# Nanobody mutations against a 14-3-3 domain-containing protein

The target was a 14-3-3 domain-containing protein from Euphyllophyta.

Target sequence: MASSTKERENFVYTAKLAEQAERYEEMVDAMKNVAKLNVELTVEERNLLSVGYKNVVGARRASWRILSSIEQKEESKGNDVSVKRIKEYRNKVESELSNICTDIMTVIDEHLIPSCSGGEPSVFFYKMKGDYYRYLAEFKSGDERKEAADQSMKAYQVFFYLFVCFEAS

Starting nanobody, numbered sequentially: QVQLVESGGGLVQAGGSLRLSCGASGTIPILLLMGWYRQASGKQRELVASILLLGKTHYADSVKGRFTISRDNAKNTVYLQMNSLKPEDTAVYYCKASAVEDSEIAEYWGQGTQVTVSS

Backbone model:
């Protein structure tokens, strides 16, 4: 009991330091360790988790957009060697995006939603699932894109269902 | 930019029916939630009914059994069938739609349509 409470406080403090130091991967790692304690997160802890992942995924989403834009430009010039090099780099960024999105959705499903008593905390996490499935759909194609978009829509539907239930009370 | 336009309001005798429609136009995101609110003179705006993209509905107790909400997703249009109208249903009826844009909740409101139920 006291050991896990001190452990939790240490992880939260690390996340706050990492945020101020702009070390968002470490911020995420710290908040994942809090989630793995299988306790209901406070408002502050949920926000730290969200900010961490938003920055980590956001950097890769920005990189992906830049590389896609450069790739299209070089393709219109007929620069096939450059296009191949850009595609290889974009694929690396896409792998990172897939890992980040799968990582947070796994943490949500295995640790965060099961630890909710219901109400506001679960609303927060269903919106997050919607967001990260949507990010997958931004760069996936074919059946994978359709599946990600469908999962995003389903998660948002749960979010809005819960939202209406709380508004009506 | 989404614009919501209500239609179908008017004056009706108690016990009568009206059908409200609300169409979305412009650059329309996926409207995950659509619904109807009403505001009687001097009162707070209240939820009347809502409908999710996949069809699940919710109704205020005061209208349950008398009003039916539906939507046509291909037309981005929501409808409110109002039966067995009472003077207490007199209000301005507003259409609302909700979406997620850039990971934020976006809400859109219509200008409102007057419904007056005379006794």
């Amino acid at each position: 009991m006291a050991s896990s409470t001190k452990e939790r406080e240490n992880f939260v403090y690390t996340a706050k330091l990492a945020e101020q130091a702009e070390r968002y991967e470490e911020m995420v790692d710290a908040m994942k360790n809090v989630a793995k304690l299988n306790v209901e997160l406070t408002v502050e802890e949920r926000n730290l988790l969200s900010v961490g992942y938003k920055n980590v995924v956001g950097a890769r989403r920005a990189s992906w957009r830049i590389l896609s834009s450069i790739e299209q430009k070089e393709e219109s010039k007929g620069n096939d060697v450059s296009v191949k090099r850009i595609k290889e780099y974009r694929n690396k960024v896409e792998s990172e995006l897939s890992n980040i999105c799968t990582d947070i959705m796994t943490v949500i499903d295995e640790h965060l939603i099961p630890s909710c008593s219901g109400g506001e905390p679960s609303v927060f996490f269903y919106k997050m699932k919607g967001d990260y499935y949507r990010y997958l759909a931004e760069f996936k194609s074919g059946d994978e894109r359709k599946e990600a978009a469908d999962q995003s829509m389903k998660a948002y539907q749960v979010f809005f269902y819960l939202f209406v239930c709380f508004e009506a009370s | 930019q989404v614009q919501l336009v209500e239609s179908g309001g008017g004056l009706v005798q108690a016990g009568g029916s009206l059908r409200l429609s609300c169409g979305a136009s412009g650059t329309i995101p996926i409207l995950l939630l659509m619904g109807w609110y009403r505001q009687a003179s001097g009162k707070q705006r209240e939820l009347v009914a809502s409908i999710l993209l996949l069809g699940k509905t919710h109704y205020a107790d005061s209208v349950k059994g008398r009003f039916t909400i539906s939507r046509d997703n291909a037309k981005n249009t929501v409808y409110l069938q109002m039966n067995s109208l009472k003077p207490e249903d007199t209000a301005v009826y507003y259409c609302k739609a909700s979406a997620v844009e850039d990971s934020e909740i976006a809400e859109y409101w219509g200008q409102g349509t007057q419904v007056t139920v005379s006794s």

All structures and outcomes here are model predictions, not experimental results.

## L54D/K56F/V100K

The L54D/K56F/V100K variant was predicted to bind far worse and could not be placed reliably. In the starting binder, Leu54 contacted target Met153 and Gln157, Lys56 lay against Tyr161, and Val100 against Tyr156 and Phe160. Two new charges on this largely nonpolar surface may have been costly, but the mutations were not separated.

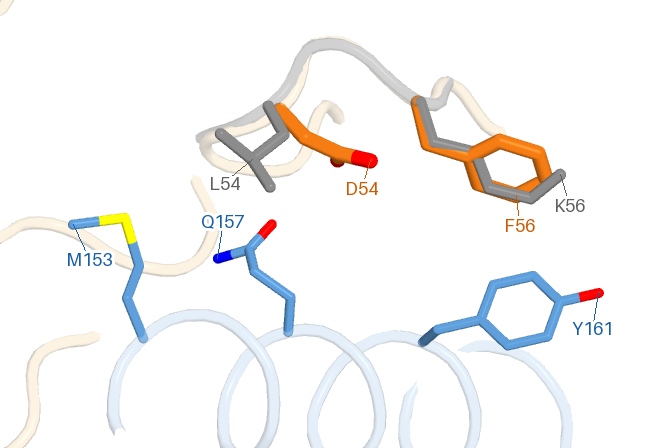
K56F and L54D overlaid on the earlier pose near target Met153, Gln157 and Tyr161, with old side chains gray, new ones orange and target residues blue. Here and below, any dashes link polar atoms that lie close in one sampled model; only those that persist from model to model count as bonds in the text.

## L32S

For L32S, the model expected binding to rise, and this candidate became the incumbent. Ser32 in CDR1 kept leucine's backbone hydrogen bond to target Gln157 and its packing on Phe160, but lost Tyr156. These contacts did not explain the gain.

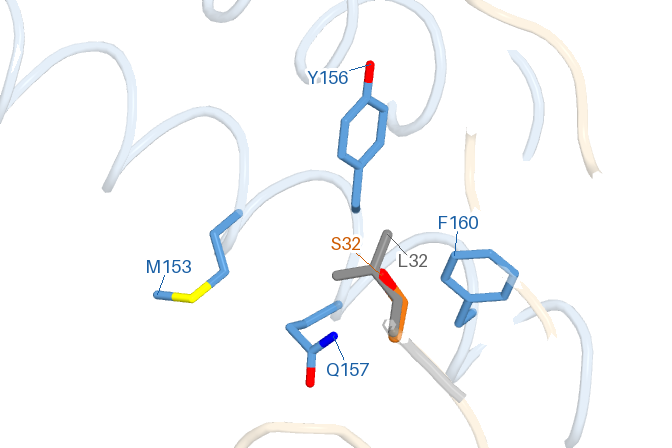
L32S near target Tyr156, Gln157 and Phe160.

## S50Y

The predicted effect of S50Y was a large loss, with no dependable binding pose. Ser50 in CDR2 had only grazed target Val164, and there may have been too little room for an aromatic ring.

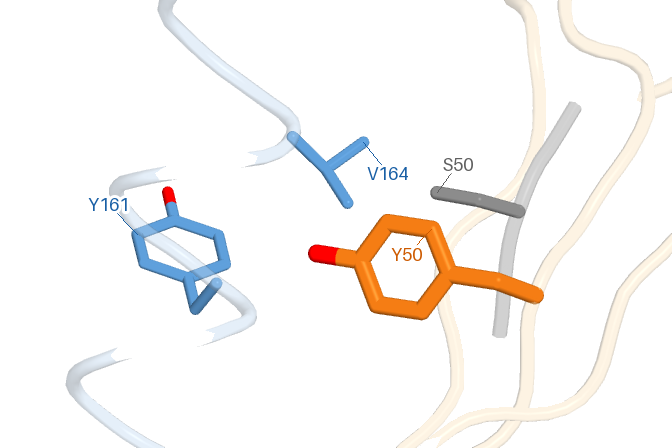
S50Y near target Tyr161 and Val164.

## L53Y

With L53Y, the binder was expected to bind about as tightly, and the incumbent stayed. Like leucine, Tyr53 in CDR2 packed on target Met153 and hydrogen-bonded through the backbone to Gln157.

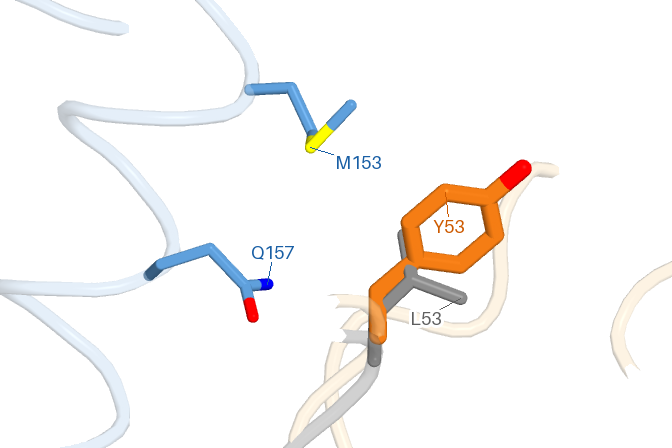
L53Y beside target Met153 and Gln157.

## S103D

S103D improved predicted binding and was carried forward. Ser103 in CDR3 had hydrogen-bonded to target Arg134 and Tyr135, with a backbone bond to Lys127. Asp103 kept the Lys127 and Tyr135 bonds, packed on Tyr135 and formed a salt bridge with Arg134. That charge pairing apparently outweighed repulsion from nearby target Asp131.

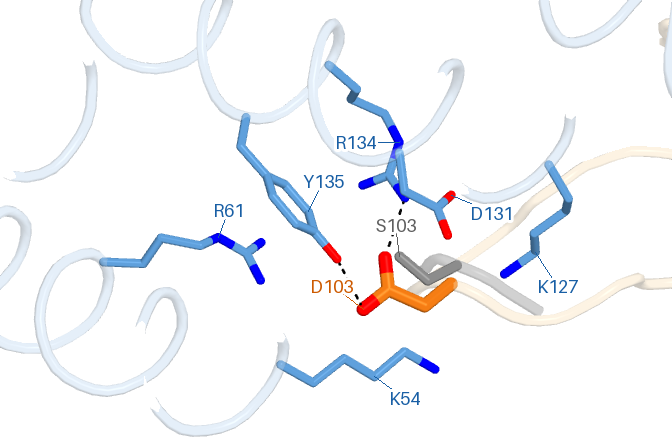
S103D among target Lys127, Asp131, Arg134 and Tyr135.

## S32N/D103E/I105L

The S32N/D103E/I105L variant was predicted to bind worse and was dropped. Asn32 matched serine's contacts. The longer Glu103 formed a salt bridge with target Arg61 instead of Arg134, while Leu105 in CDR3 kept target Phe160 and exchanged Phe159 for Phe163. Losing the Arg134 bridge may have mattered, though no mutation was isolated.

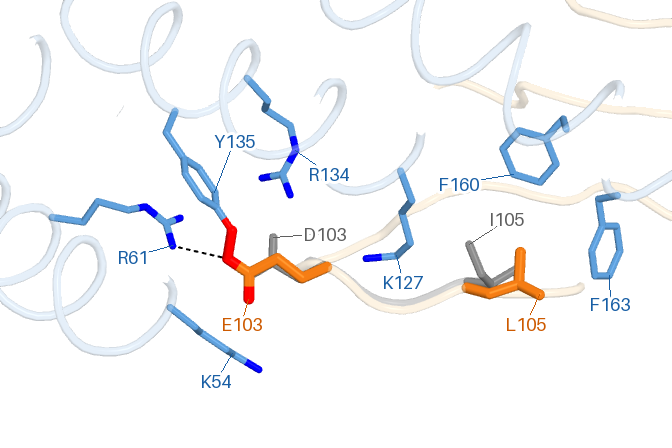
D103E and I105L with target Arg61, Arg134, Phe160 and Phe163.

## L52F

For L52F, the model expected binding to fall sharply. Phe52 in CDR2 retained leucine's packing on target Phe160 and Tyr161 and also touched Gln157. However, binder Ser32 and Leu53 both lost their backbone hydrogen bonds to Gln157, suggesting that the ring displaced the surrounding loops.

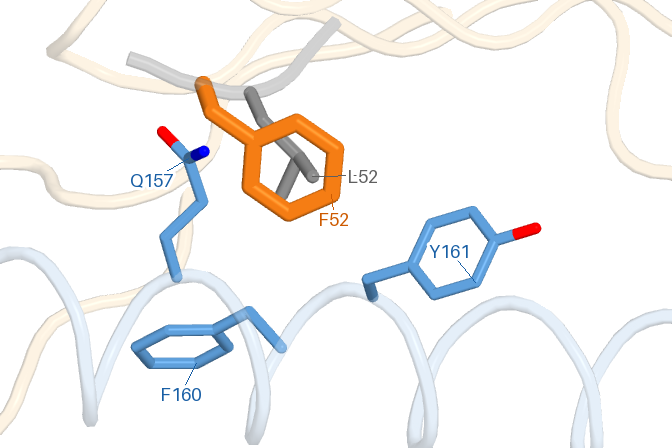
L52F against target Gln157, Phe160 and Tyr161.

## L54Q/K56R/D103M

The prediction for L54Q/K56R/D103M was a large loss, and the pose was unresolved. Binder Met103 could not form the salt bridge to target Arg134, Gln54 put a polar group where leucine had met Met153, and Arg56 enlarged the side chain that had rested on Tyr161. Any of these could have contributed.

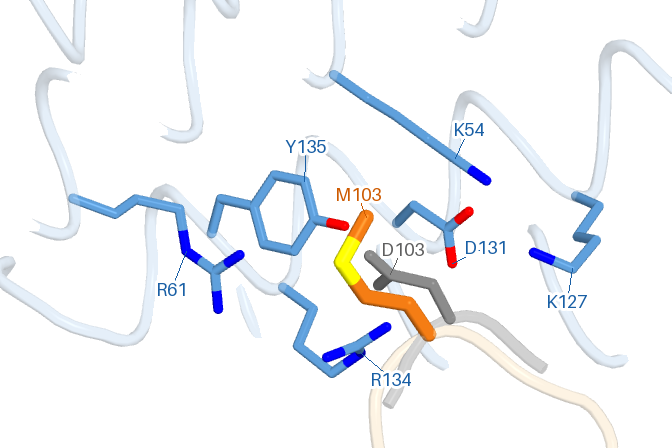
D103M near target Arg61, Lys127, Arg134 and Tyr135.

## S50I

With S50I, the binder was expected to bind about as tightly, so Ser50 was retained. Ile50 made fuller contact with target Val164, but binder His58 lost that residue, and binder Leu52 shifted from Phe160 to Gln157. Packing appeared to be redistributed without net benefit.

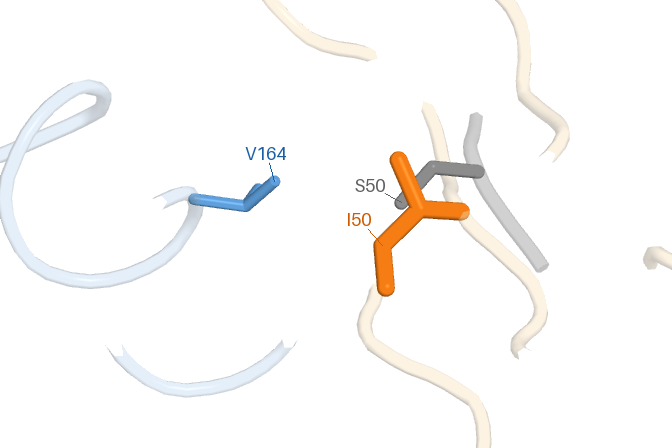
S50I beside target Val164.

## S32Y/L53Y/V100I

S32Y/L53Y/V100I improved predicted binding and became the incumbent. Tyr32 gave up the backbone bond to target Gln157 but spread across Met153, Tyr156 and Phe160, a surface suited to an aromatic ring. Tyr53 and Ile100 kept their predecessors' contacts. Binder Leu52 gained target Gln157, and binder Ile105 lost Phe160. L53Y alone had been neutral, which pointed toward the other two mutations without distinguishing them.

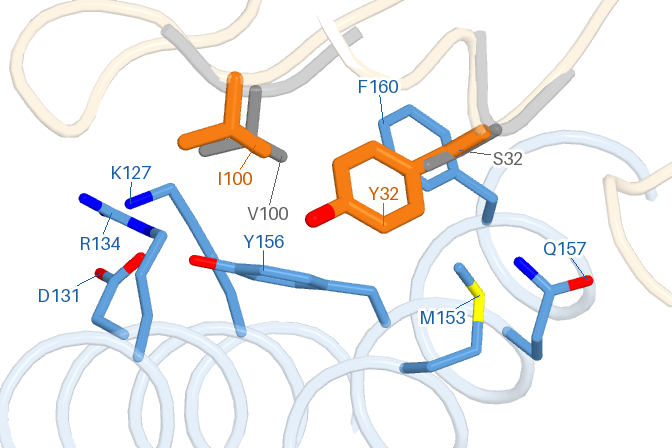
V100I and S32Y with target Met153, Tyr156, Gln157 and Phe160.

## H58V

The H58V variant was predicted to bind about as well and was not adopted. Val58 in CDR2 kept histidine's contact with target Val164 and added Tyr161. Other changes ran both ways: binder Tyr32 gained a backbone bond to Gln157 and framework packing extended to Glu167 and Ala168, while binder Leu33 lost Val164 and Leu52 lost Gln157.

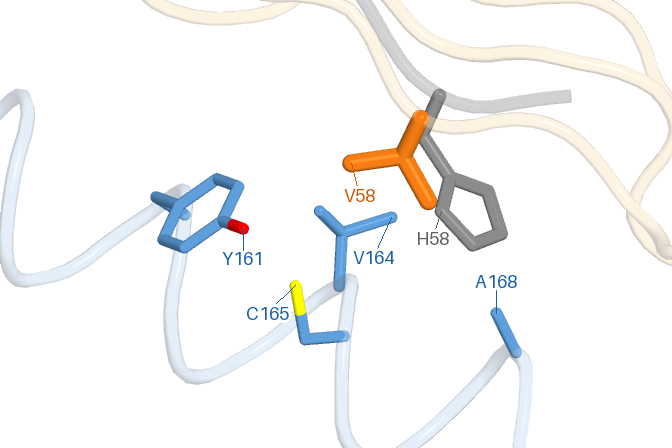
H58V near target Tyr161, Val164 and Ala168.

## L33R

For L33R, the model expected binding to fall steeply and found no convincing pose. Leu33 in CDR1 had packed on target Phe160 and Val164. A long, charged side chain was probably hard to bury against these hydrophobic residues.

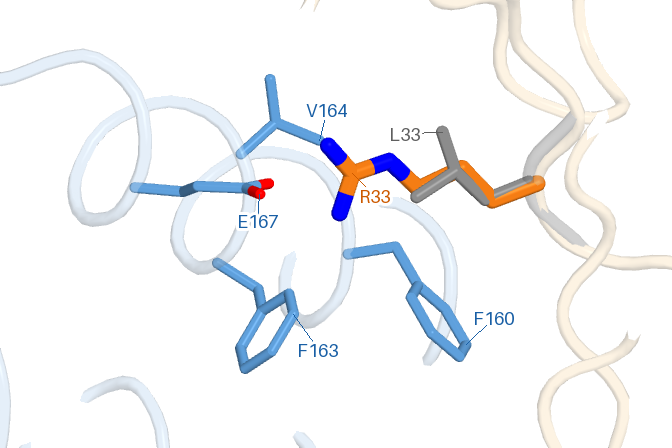
L33R overlaid on the earlier pose near target Phe160, Phe163, Val164 and Glu167.

## D103T

The predicted effect of D103T was a loss. In the incumbent, Asp103 now formed salt bridges with both target Arg61 and Arg134. Thr103 lost these and the Tyr135 contacts, keeping the backbone bond to Lys127. Its new hydrogen bond and packing with target Lys54, plus a backbone bond from binder Asp102 to Arg134, apparently did not compensate.

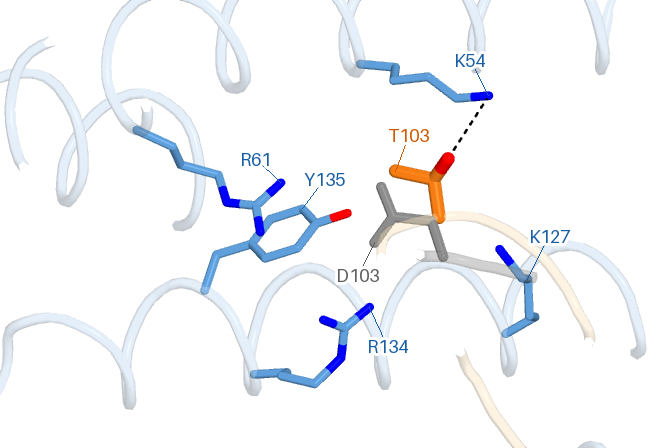
D103T among target Lys54, Arg61, Arg134 and Tyr135.

## Y53A/A99F/I100V

With Y53A/A99F/I100V, the binder was expected to bind less tightly. Ala53 and Val100 kept the same target partners, and Phe99 in CDR3, like alanine, only brushed target Phe160. Binder Tyr32 and Ile105 even gained contacts, so the loss had no clear explanation, although the smaller side chains may have buried less surface.

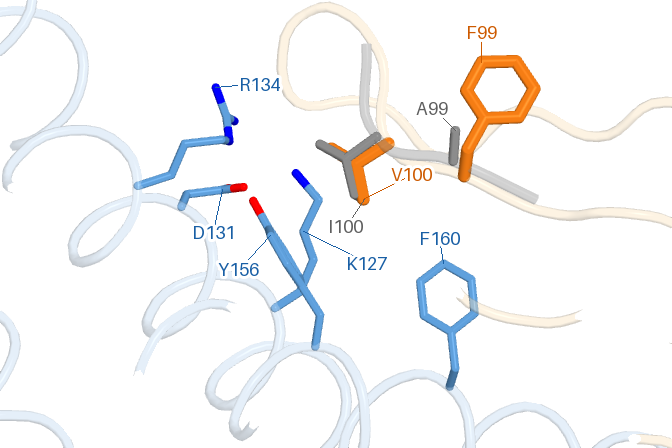
I100V and A99F near target Tyr156 and Phe160.

## D103N

D103N greatly weakened predicted binding. Asn103 preserved the contacts with target Lys127 and Tyr135 but lost the salt bridges to Arg61 and Arg134. Because asparagine is nearly the same shape as aspartate, this strongly suggested that the negative charge mattered.

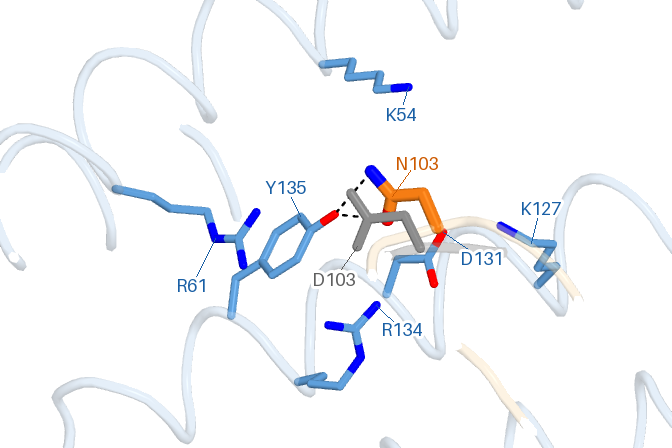
D103N among target Arg61, Lys127, Arg134 and Tyr135.

## L54I

The L54I variant was predicted to bind worse. Ile54 in CDR2 still touched target Gln157 but lost leucine's backbone bond to it and the packing on Met153. Binder Leu52 also lost Gln157. Branching closer to the backbone probably fitted this site less well.

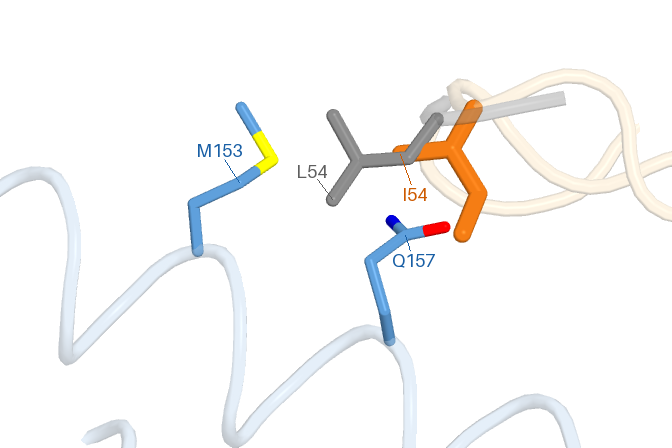
L54I beside target Met153 and Gln157.

## Final design and target preferences

The best design was the S32Y/L53Y/V100I candidate, which carried L32Y/L53Y/V100I/S103D relative to the start. It was predicted to bind far better than the starting nanobody, with a confidently modelled interface.

Final sequence: QVQLVESGGGLVQAGGSLRLSCGASGTIPILYLMGWYRQASGKQRELVASILYLGKTHYADSVKGRFTISRDNAKNTVYLQMNSLKPEDTAVYYCKASAIEDDEIAEYWGQGTQVTVSS

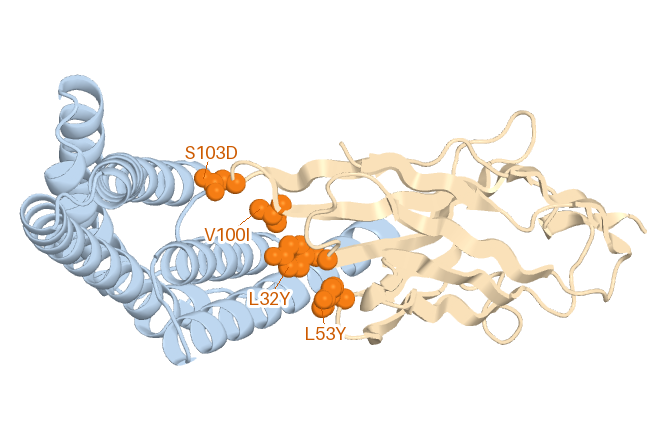
The final complex, with the target pale blue, the binder pale orange and side chains differing from the start as orange spheres.

The predictions favored aspartate at binder position 103, pairing with target Arg61 and Arg134 and hydrogen-bonding to Tyr135. Neutral replacements fared worse, as did glutamate within a triple mutation.

They also favored nonpolar cover of the target's helical face from Met153 to Val164, centered on Phe160. Binder Leu33, Leu52 and Leu54 supplied it alongside Tyr32 and Ile100, although the last two were supported only in combination and serine had also outperformed leucine at 32. Backbone hydrogen bonds from binder positions 53 and 54 to target Gln157 appeared worth preserving. Position 53 accepted leucine or tyrosine, 50 serine or isoleucine, and 58 histidine or valine.

The predictions disfavored aromatic rings at binder positions 50 and 52, arginine at 33, isoleucine at 54, and removal of the negative charge at 103.